Student: The target is a PDZ domain-containing protein from Ixodidae, possibly just one domain of it: MDGRMRVTVRRTKPVLGIAIEGGNNTSQQLPRIISIHDSGAASEAGGLQTGHVILEVQGVSTRRMSHGHVAKMIADAYYGSPGGVSLLVGQGPARPRRQSVMIVDD

The starting nanobody, numbered sequentially along its chain, is: QVQLQESGGGLVQAGGSLRLSCAASGITISGNMMAWYRQTPGKQRERIAIILSSGKIKYVDSVKGRFTISRDDAKNTMYLQMNSLIPEDTAVYYCNLLAFSGLRLRFFWGRGTQVTVSS

The predicted pose of the binder on its target:
Amino acid sequence: MDGRMRVTVRRTKPVLGIAIEGGNNTSQQLPRIISIHDSGAASEAGGLQTGHVILEVQGVSTRRMSHGHVAKMIADAYYGSPGGVSLLVGQGPARPRRQSVMIVDD
Amino acid sequence: QVQLQESGGGLVQAGGSLRLSCAASGITISGNMMAWYRQTPGKQRERIAIILSSGKIKYVDSVKGRFTISRDDAKNTMYLQMNSLIPEDTAVYYCNLLAFSGLRLRFFWGRGTQVTVSS
């Protein structure tokens, strides 16, 4: 699928500087970047954007990862080696979540 | 309120040993990353040992084989066993917890404990 991009964020700064939401155990099934801190390594490396869906972490699909699993895997990769973390990202669904009322019951 | 309290620092002769402790309150350490840093006057604080959230442990070369990081989840406490100490190990040692709080990875620091190694 066009629009996918692999971004490596090397450990050049103390803080990676991304916030994510979502995961297999949430209504946002694939994890998505919700903010990028201006002073972090992710902003410095470039290529990542708010709204990107994280398809892989370190070459491993996020499809079956919970929110906590994705977050920890990203953090362990970034803080565990100078080579940092490698993410495969893509565009998520374009529709606004506020307009998608799907839940009628549990 | 998250608090980290280091203890176990002090004065020791070269070749001696010390065990540092870092007791955490207000947050569970299990499943989070914890590290020891040290700082000498006029230099940047350096990370010398880390336990990753996976449980993997890494050391800088200057302490490998002499220092052992560990934790006791039941006591919510991290340790640094320092053996074969040399004067170059003289520094303030800081406990560091990298923990998820909501959607963010948060850094928490202890106040530091002085270790002085005399020849």

Tutor: The structures and binding effects are all computed estimates, which experiments would have to confirm.

Student: Suppose someone swaps in S54→K on the binder. Is that an upgrade for binding?

Tutor: No, it is predicted to be a large downgrade. S54, in CDR2, hydrogen-bonds to the target's helical D76 through both backbone and side chain. With lysine, no reliable binding arrangement emerges. Despite the complementary charge, it probably reaches too far to replace serine's short-range bond.

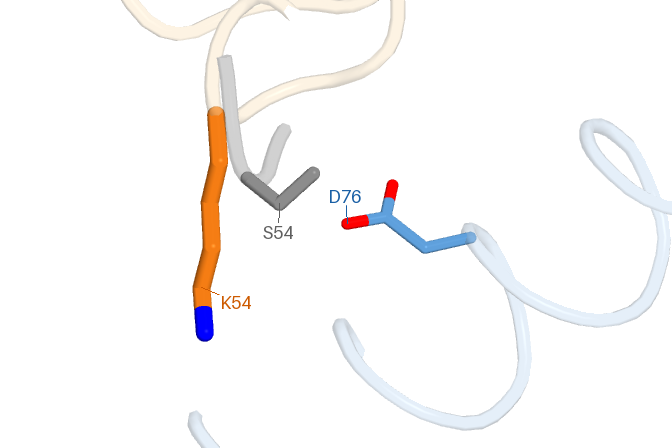
S54→K beside D76, with the old side chain gray, the new one orange and the target's residues blue. The close-ups each come from a single predicted structure, whose polar contacts are dashed; the text follows the consensus of the predictions, so the two can differ.

Student: Would S53→R, F100→M and L103→H together compromise the binder's hold?

Tutor: Yes, likely severely. In the template, our best design so far, S53 lies against target K72 and hydrogen-bonds to D76. In CDR3, F100 rests on target A71 and K72, while L103 grazes I20 and H67. The mutant has no dependable pose. Arginine might repel K72, but any of the three could be responsible.

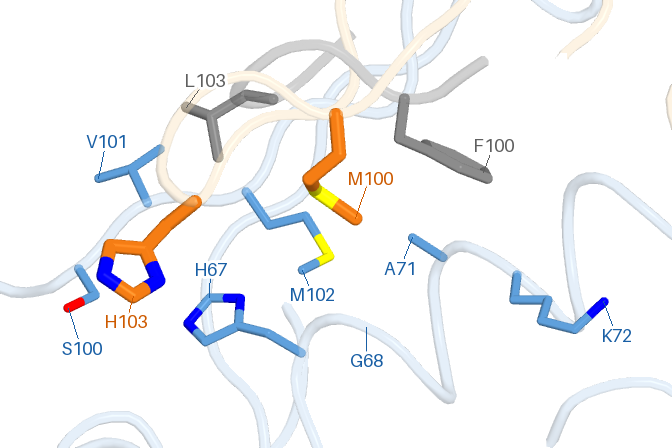
F100→M and L103→H near target H67, A71, K72 and M102.

Student: Do L52→K, S54→N and L105→F hurt binding?

Tutor: Yes, the predicted damage is heavy. The template has L52 against target G80, S54 bonded to D76, and L105 against Y79. The mutant finds no convincing placement. Adding charge at a close packing contact may be costly, though that cannot be separated from the other replacements.

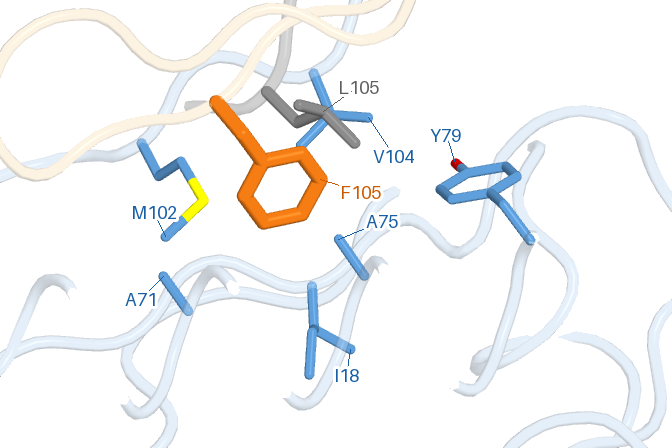
L105→F among target I18, A71, A75 and Y79.

Student: Does F100→Y cost us anything in binding?

Tutor: No, it gains predicted binding. Phenylalanine leans on target A71 and K72, whereas tyrosine hydrogen-bonds to H67, further along that helix. The added hydroxyl plausibly gives the ring a polar anchor. This mutant becomes the template.

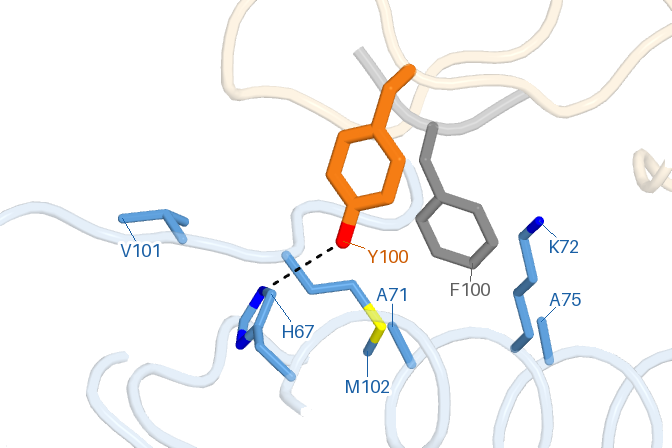
F100→Y with target H67, A71, K72 and A75.

Student: Would L103→E help or hurt the interaction?

Tutor: Hurt, and badly, by the prediction. In this template, L103 only brushes Q99 and V101 in the target's tail, and glutamate just skims V101. Such light contacts do not explain so large a drop.

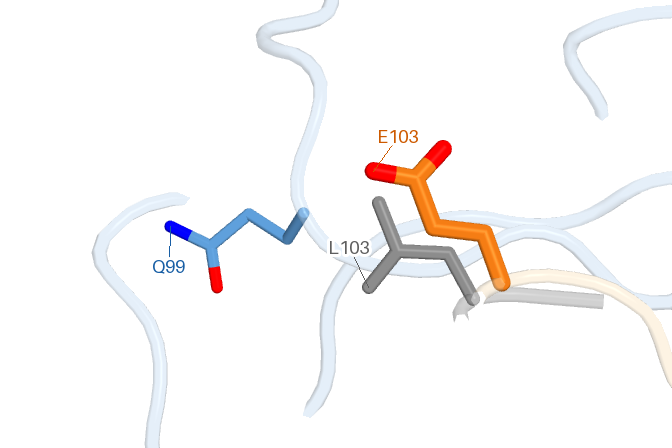
L103→E near target Q99.

Student: Determine whether binding rises after K58→R, L103→M and L105→W.

Tutor: Yes, modelled binding rises. In CDR2, arginine keeps lysine's hydrogen bond to the backbone of target G80, though not its packing there. M103 settles against target E21 and H67, where leucine only brushed the tail. L105 had packed against the tail's M102 and made a backbone bond with its I103; tryptophan instead covers A71, K72 and A75 on the helix.

The binder also gains contacts from L52 to Y79 and Y100 to H67, and a hydrogen bond from S54 to D76. Small alanines may leave room for a broad ring, but the credit is shared. All three replacements enter the template.

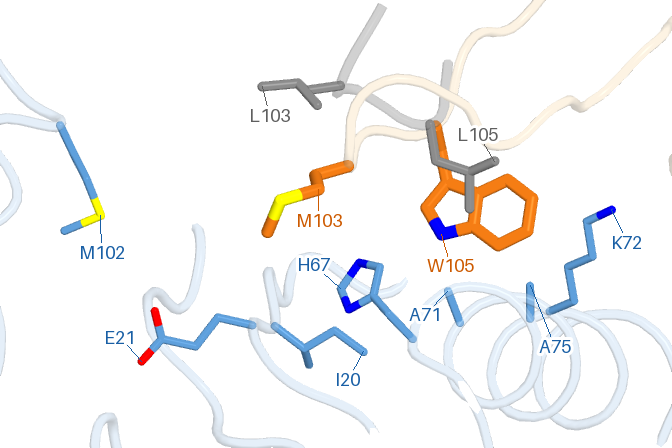
L105→W and L103→M with target E21, H67, A71, K72 and A75.

Student: Say we introduce M33→L, L52→Y and Y100→Q. Is that an upgrade?

Tutor: No, a steep computed downgrade, with no trustworthy pose. M33, in CDR1, sits on target A75 and Y79, L52 fits against D76, Y79 and G80, and Y100 engages H67 and A71. Reshaping all three probably spoils the fit, but no single culprit stands out.

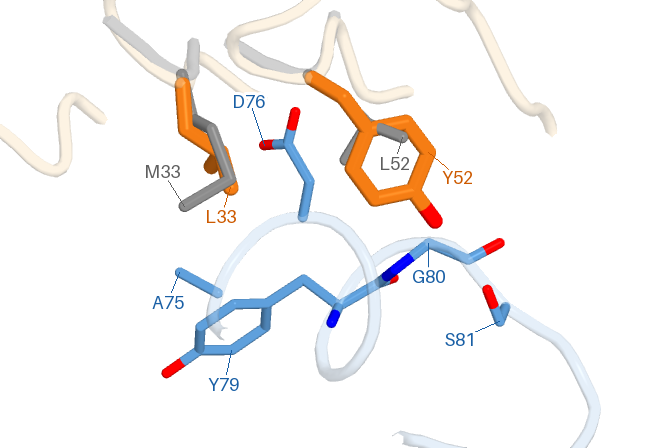
L52→Y and M33→L near target A75, D76, Y79 and G80, overlaid on the earlier design's pose.

Student: Is S53→D likely to compromise the hold?

Tutor: Yes, it is expected to weaken greatly, and no clear binding arrangement remains. Serine touches target K72 and hydrogen-bonds to D76. Aspartate could in principle pair with the lysine, but repulsion from D76 probably outweighs that.

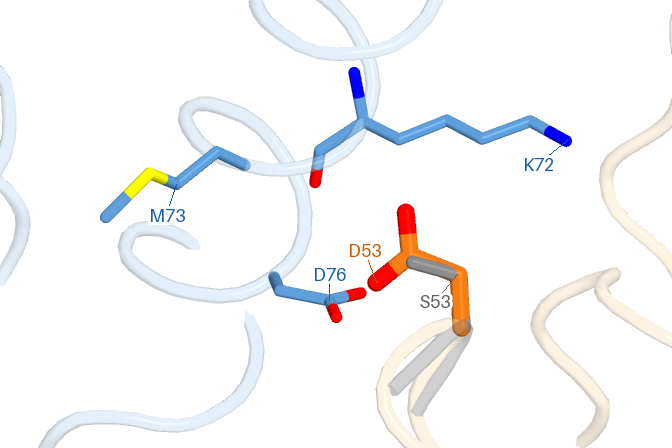
S53→D near target K72, M73 and D76, overlaid on the earlier design's pose.

Student: Does L52→R hurt binding?

Tutor: Yes, predicted binding falls sharply. Leucine nestles against target D76, Y79 and G80, while the arginine mutant has no settled pose. Even with an acid nearby, this spot seems to favor compact, nonpolar packing, which also fits the earlier mutants carrying lysine or tyrosine here.

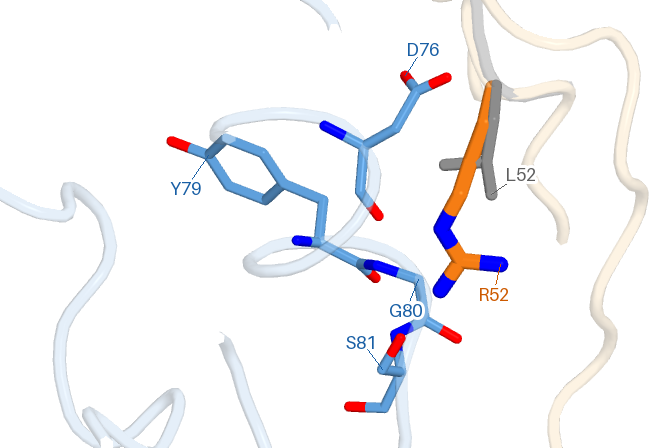
L52→R near target D76, Y79, G80 and S81, overlaid on the earlier design's pose.

Student: Is there a binding cost to N32→D?

Tutor: Yes, a large one in the prediction. Neither side chain at this CDR1 position keeps steady contact with the target. Yet the binder loses a hydrogen bond from S54 to D76, along with packing from M103 to H67 and W105 to K72. The effect looks indirect, perhaps through the loop's shape.

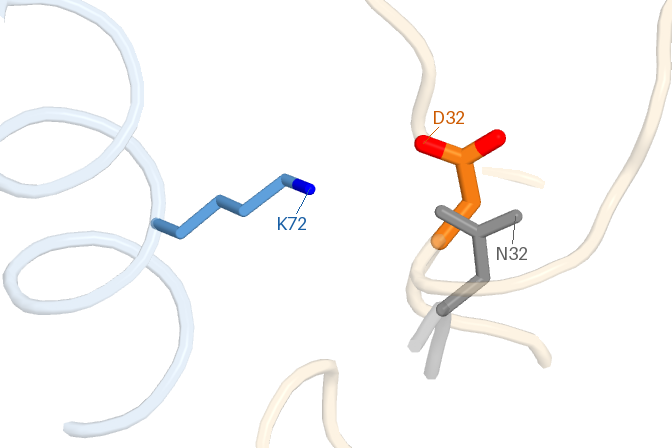
N32→D near target K72.

Student: Would S53→G help or hurt?

Tutor: It is predicted to hurt a great deal, leaving the binder without a reliable placement. Glycine has no side chain to lie against target K72 or bond with D76, and it may also loosen CDR2. Being uncharged is apparently not enough here.

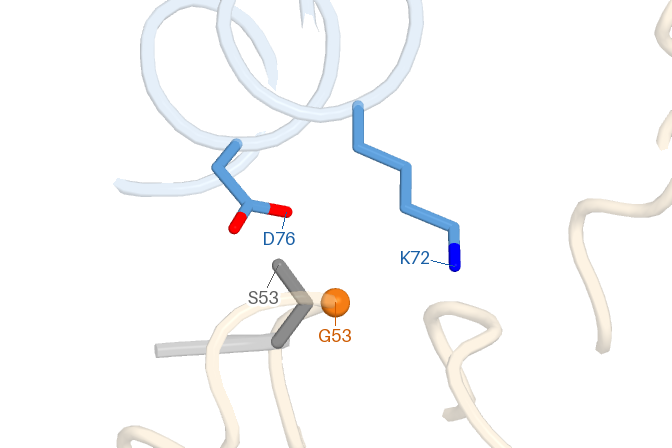
S53→G with target K72 and D76.

Student: Tell me whether binding rises with M33→D, S54→K and L98→E.

Tutor: No, it plunges in the prediction, and no credible pose emerges. M33 and CDR3's L98 both pack against target Y79, with M33 also reaching A75. Acids probably suit that nonpolar patch poorly. However, S54→K, which removes the serine bonded to D76, was already very damaging alone, so the acids' share is unknown.

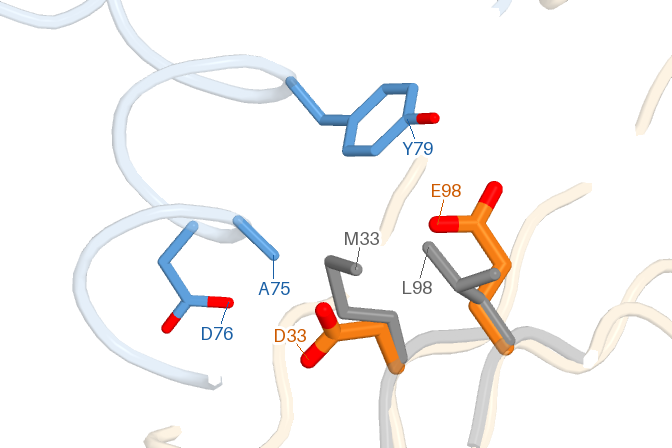
M33→D and L98→E near target A75, D76 and Y79, overlaid on the earlier design's pose.

Student: Suppose we swap in G31→R, R58→Q and Y100→S. Would that be an upgrade?

Tutor: No, a major predicted downgrade. In CDR1, R31 keeps glycine's backbone bond to target K72. Q58 still bonds to the backbone of G80 and also packs there. S100, though, loses tyrosine's contacts with H67 and A71. Contacts from the binder's L52 to Y79 and W105 to A75 go too, as does a bond from S54 to D76. The missing ring is a plausible cause, but is not tested alone.

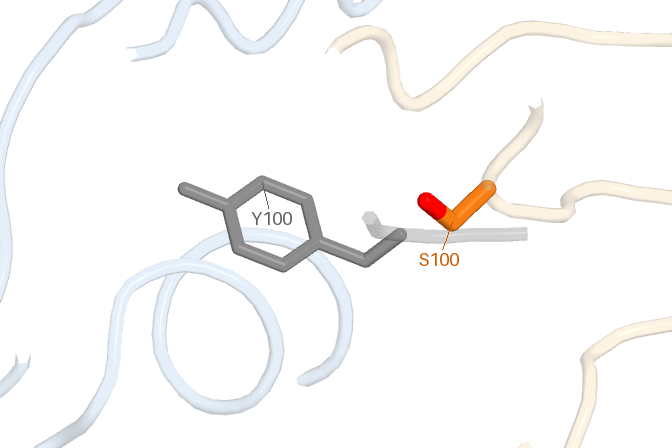
Y100→S with the old binder laid onto the new pose and no target residue close enough to draw.

Student: Would R58→E compromise the hold?

Tutor: Yes, it probably weakens. Arginine hydrogen-bonds to the backbone of target G80, which glutamate hardly reaches. Lysine, arginine and glutamine all make that bond and can all donate a hydrogen to a carbonyl, so this position appears to need a donor.

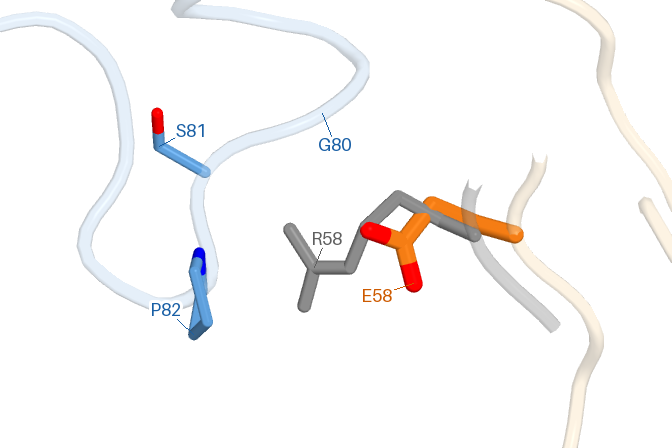
R58→E near target G80, S81 and P82.

Student: Do Y100→L, M103→G and F107→H hurt binding?

Tutor: Yes, substantially, as modelled. L100 has no lasting target contact, and G103 gives up methionine's packing on E21 and H67, merely grazing target V101. In CDR3, F107 rests on target V15; histidine instead packs against Y79 and hydrogen-bonds to it and to the backbone of P14. Those new bonds seemingly cannot offset the losses around H67.

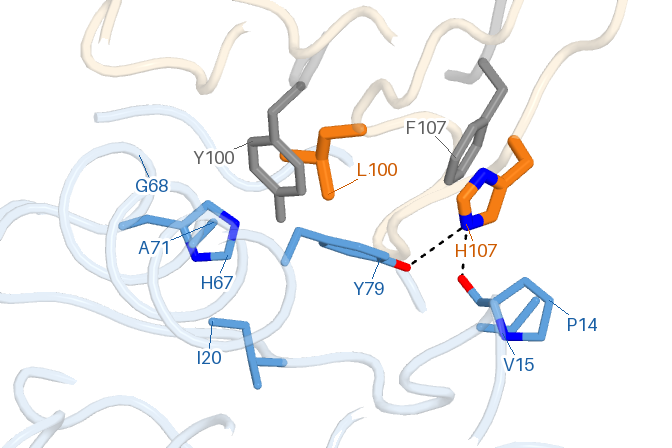
F107→H and Y100→L with target P14, V15, H67, A71 and Y79.

Student: Does Y100→L alone cost us anything?

Tutor: Yes, predicted binding is lost, though less than in the triple mutant. Leucine still touches target A71, but neither bonds to nor packs on H67. The loop's contacts shift: the binder's G102 gains a backbone bond to H67, M103 trades H67 for I20, and W105 trades K72 for I18. That apparently falls short of replacing tyrosine's ring and hydroxyl.

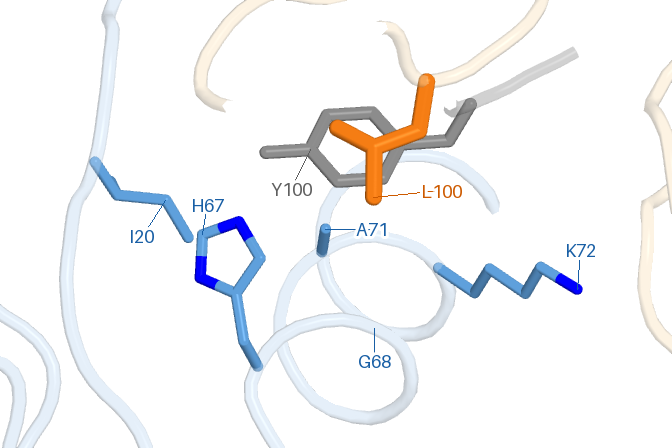
Y100→L with target I20, H67, A71 and K72.

Student: Would S53→E, S54→F and Y100→Q help or hurt?

Tutor: Hurt considerably, the prediction says, with no well-defined pose. Both serine side chains that bond to target D76 are gone, an acid arrives beside it, and the ring against H67 and A71 is removed. Any of these could contribute.

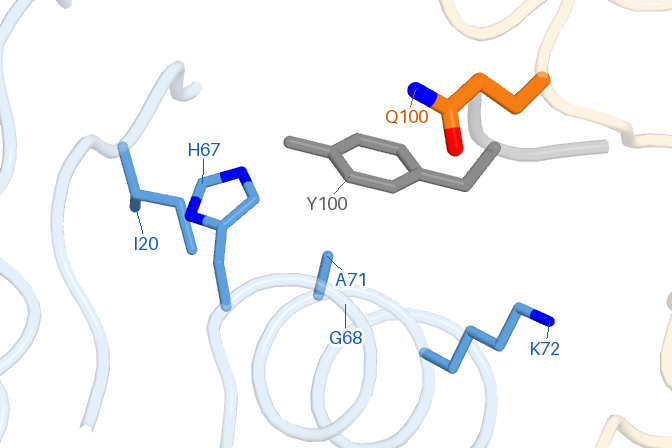
Y100→Q near target I20, H67, A71 and K72, overlaid on the earlier design's pose.

Student: Determine whether binding rises after S53→F.

Tutor: Yes, computed binding rises. Phenylalanine gives up serine's side-chain bond to target D76 but keeps the backbone bond, and spreads over K72, A75 and D76. The binder's W105 no longer touches K72. Broader packing seems to more than repay those losses, whereas glycine offers no such surface and the charged replacements may conflict with K72 or D76. This mutant becomes the template.

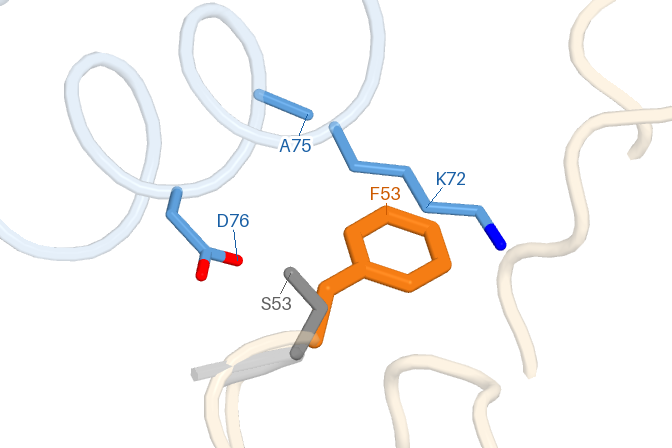
S53→F with target K72, A75 and D76.

Student: Which design is best overall?

Tutor: That last template, carrying S53→F, K58→R, F100→Y, L103→M and L105→W. It is predicted to bind far better than the start, with a confidently modelled interface: QVQLQESGGGLVQAGGSLRLSCAASGITISGNMMAWYRQTPGKQRERIAIILFSGKIRYVDSVKGRFTISRDDAKNTMYLQMNSLIPEDTAVYYCNLLAYSGMRWRFFWGRGTQVTVSS

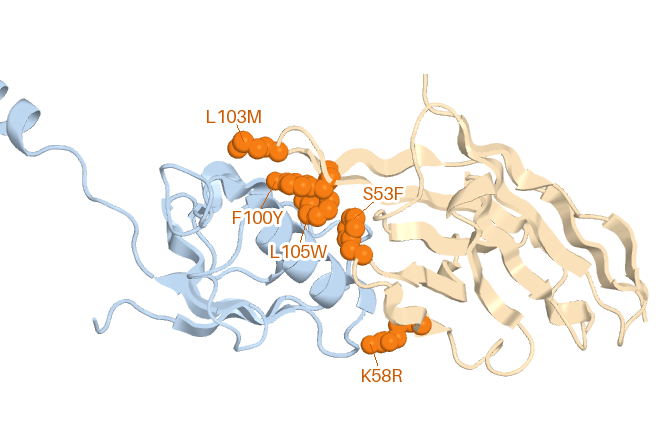
The final complex, with the target pale blue, the binder pale orange and side chains that differ from the start as orange spheres.

Student: What does this target want from a binder?

Tutor: The predictions favor covering its helix from H67 to G80 with nonpolar and aromatic side chains, secured by a few hydrogen bonds. On the binder, that means tyrosine at 100 for H67 and A71, phenylalanine at 53 across K72, A75 and D76, serine at 54 bonding to D76, and a donor at 58 for the backbone of G80.

The binder's M33, L52, L98 and F107 surround target Y79, whose backbone bonds to framework R47, although that arginine sits near the like-charged target R11. M103 against E21 and H67, and W105 over A71 and A75, are favored as part of a group with R58.

The predictions disfavor acids at binder positions 32, 53, 58 and 103, glycine at 53, and losing the ring at 100. They also argue against arginine at 52 or lysine at 54, however inviting the target's D76 looks as a salt-bridge partner.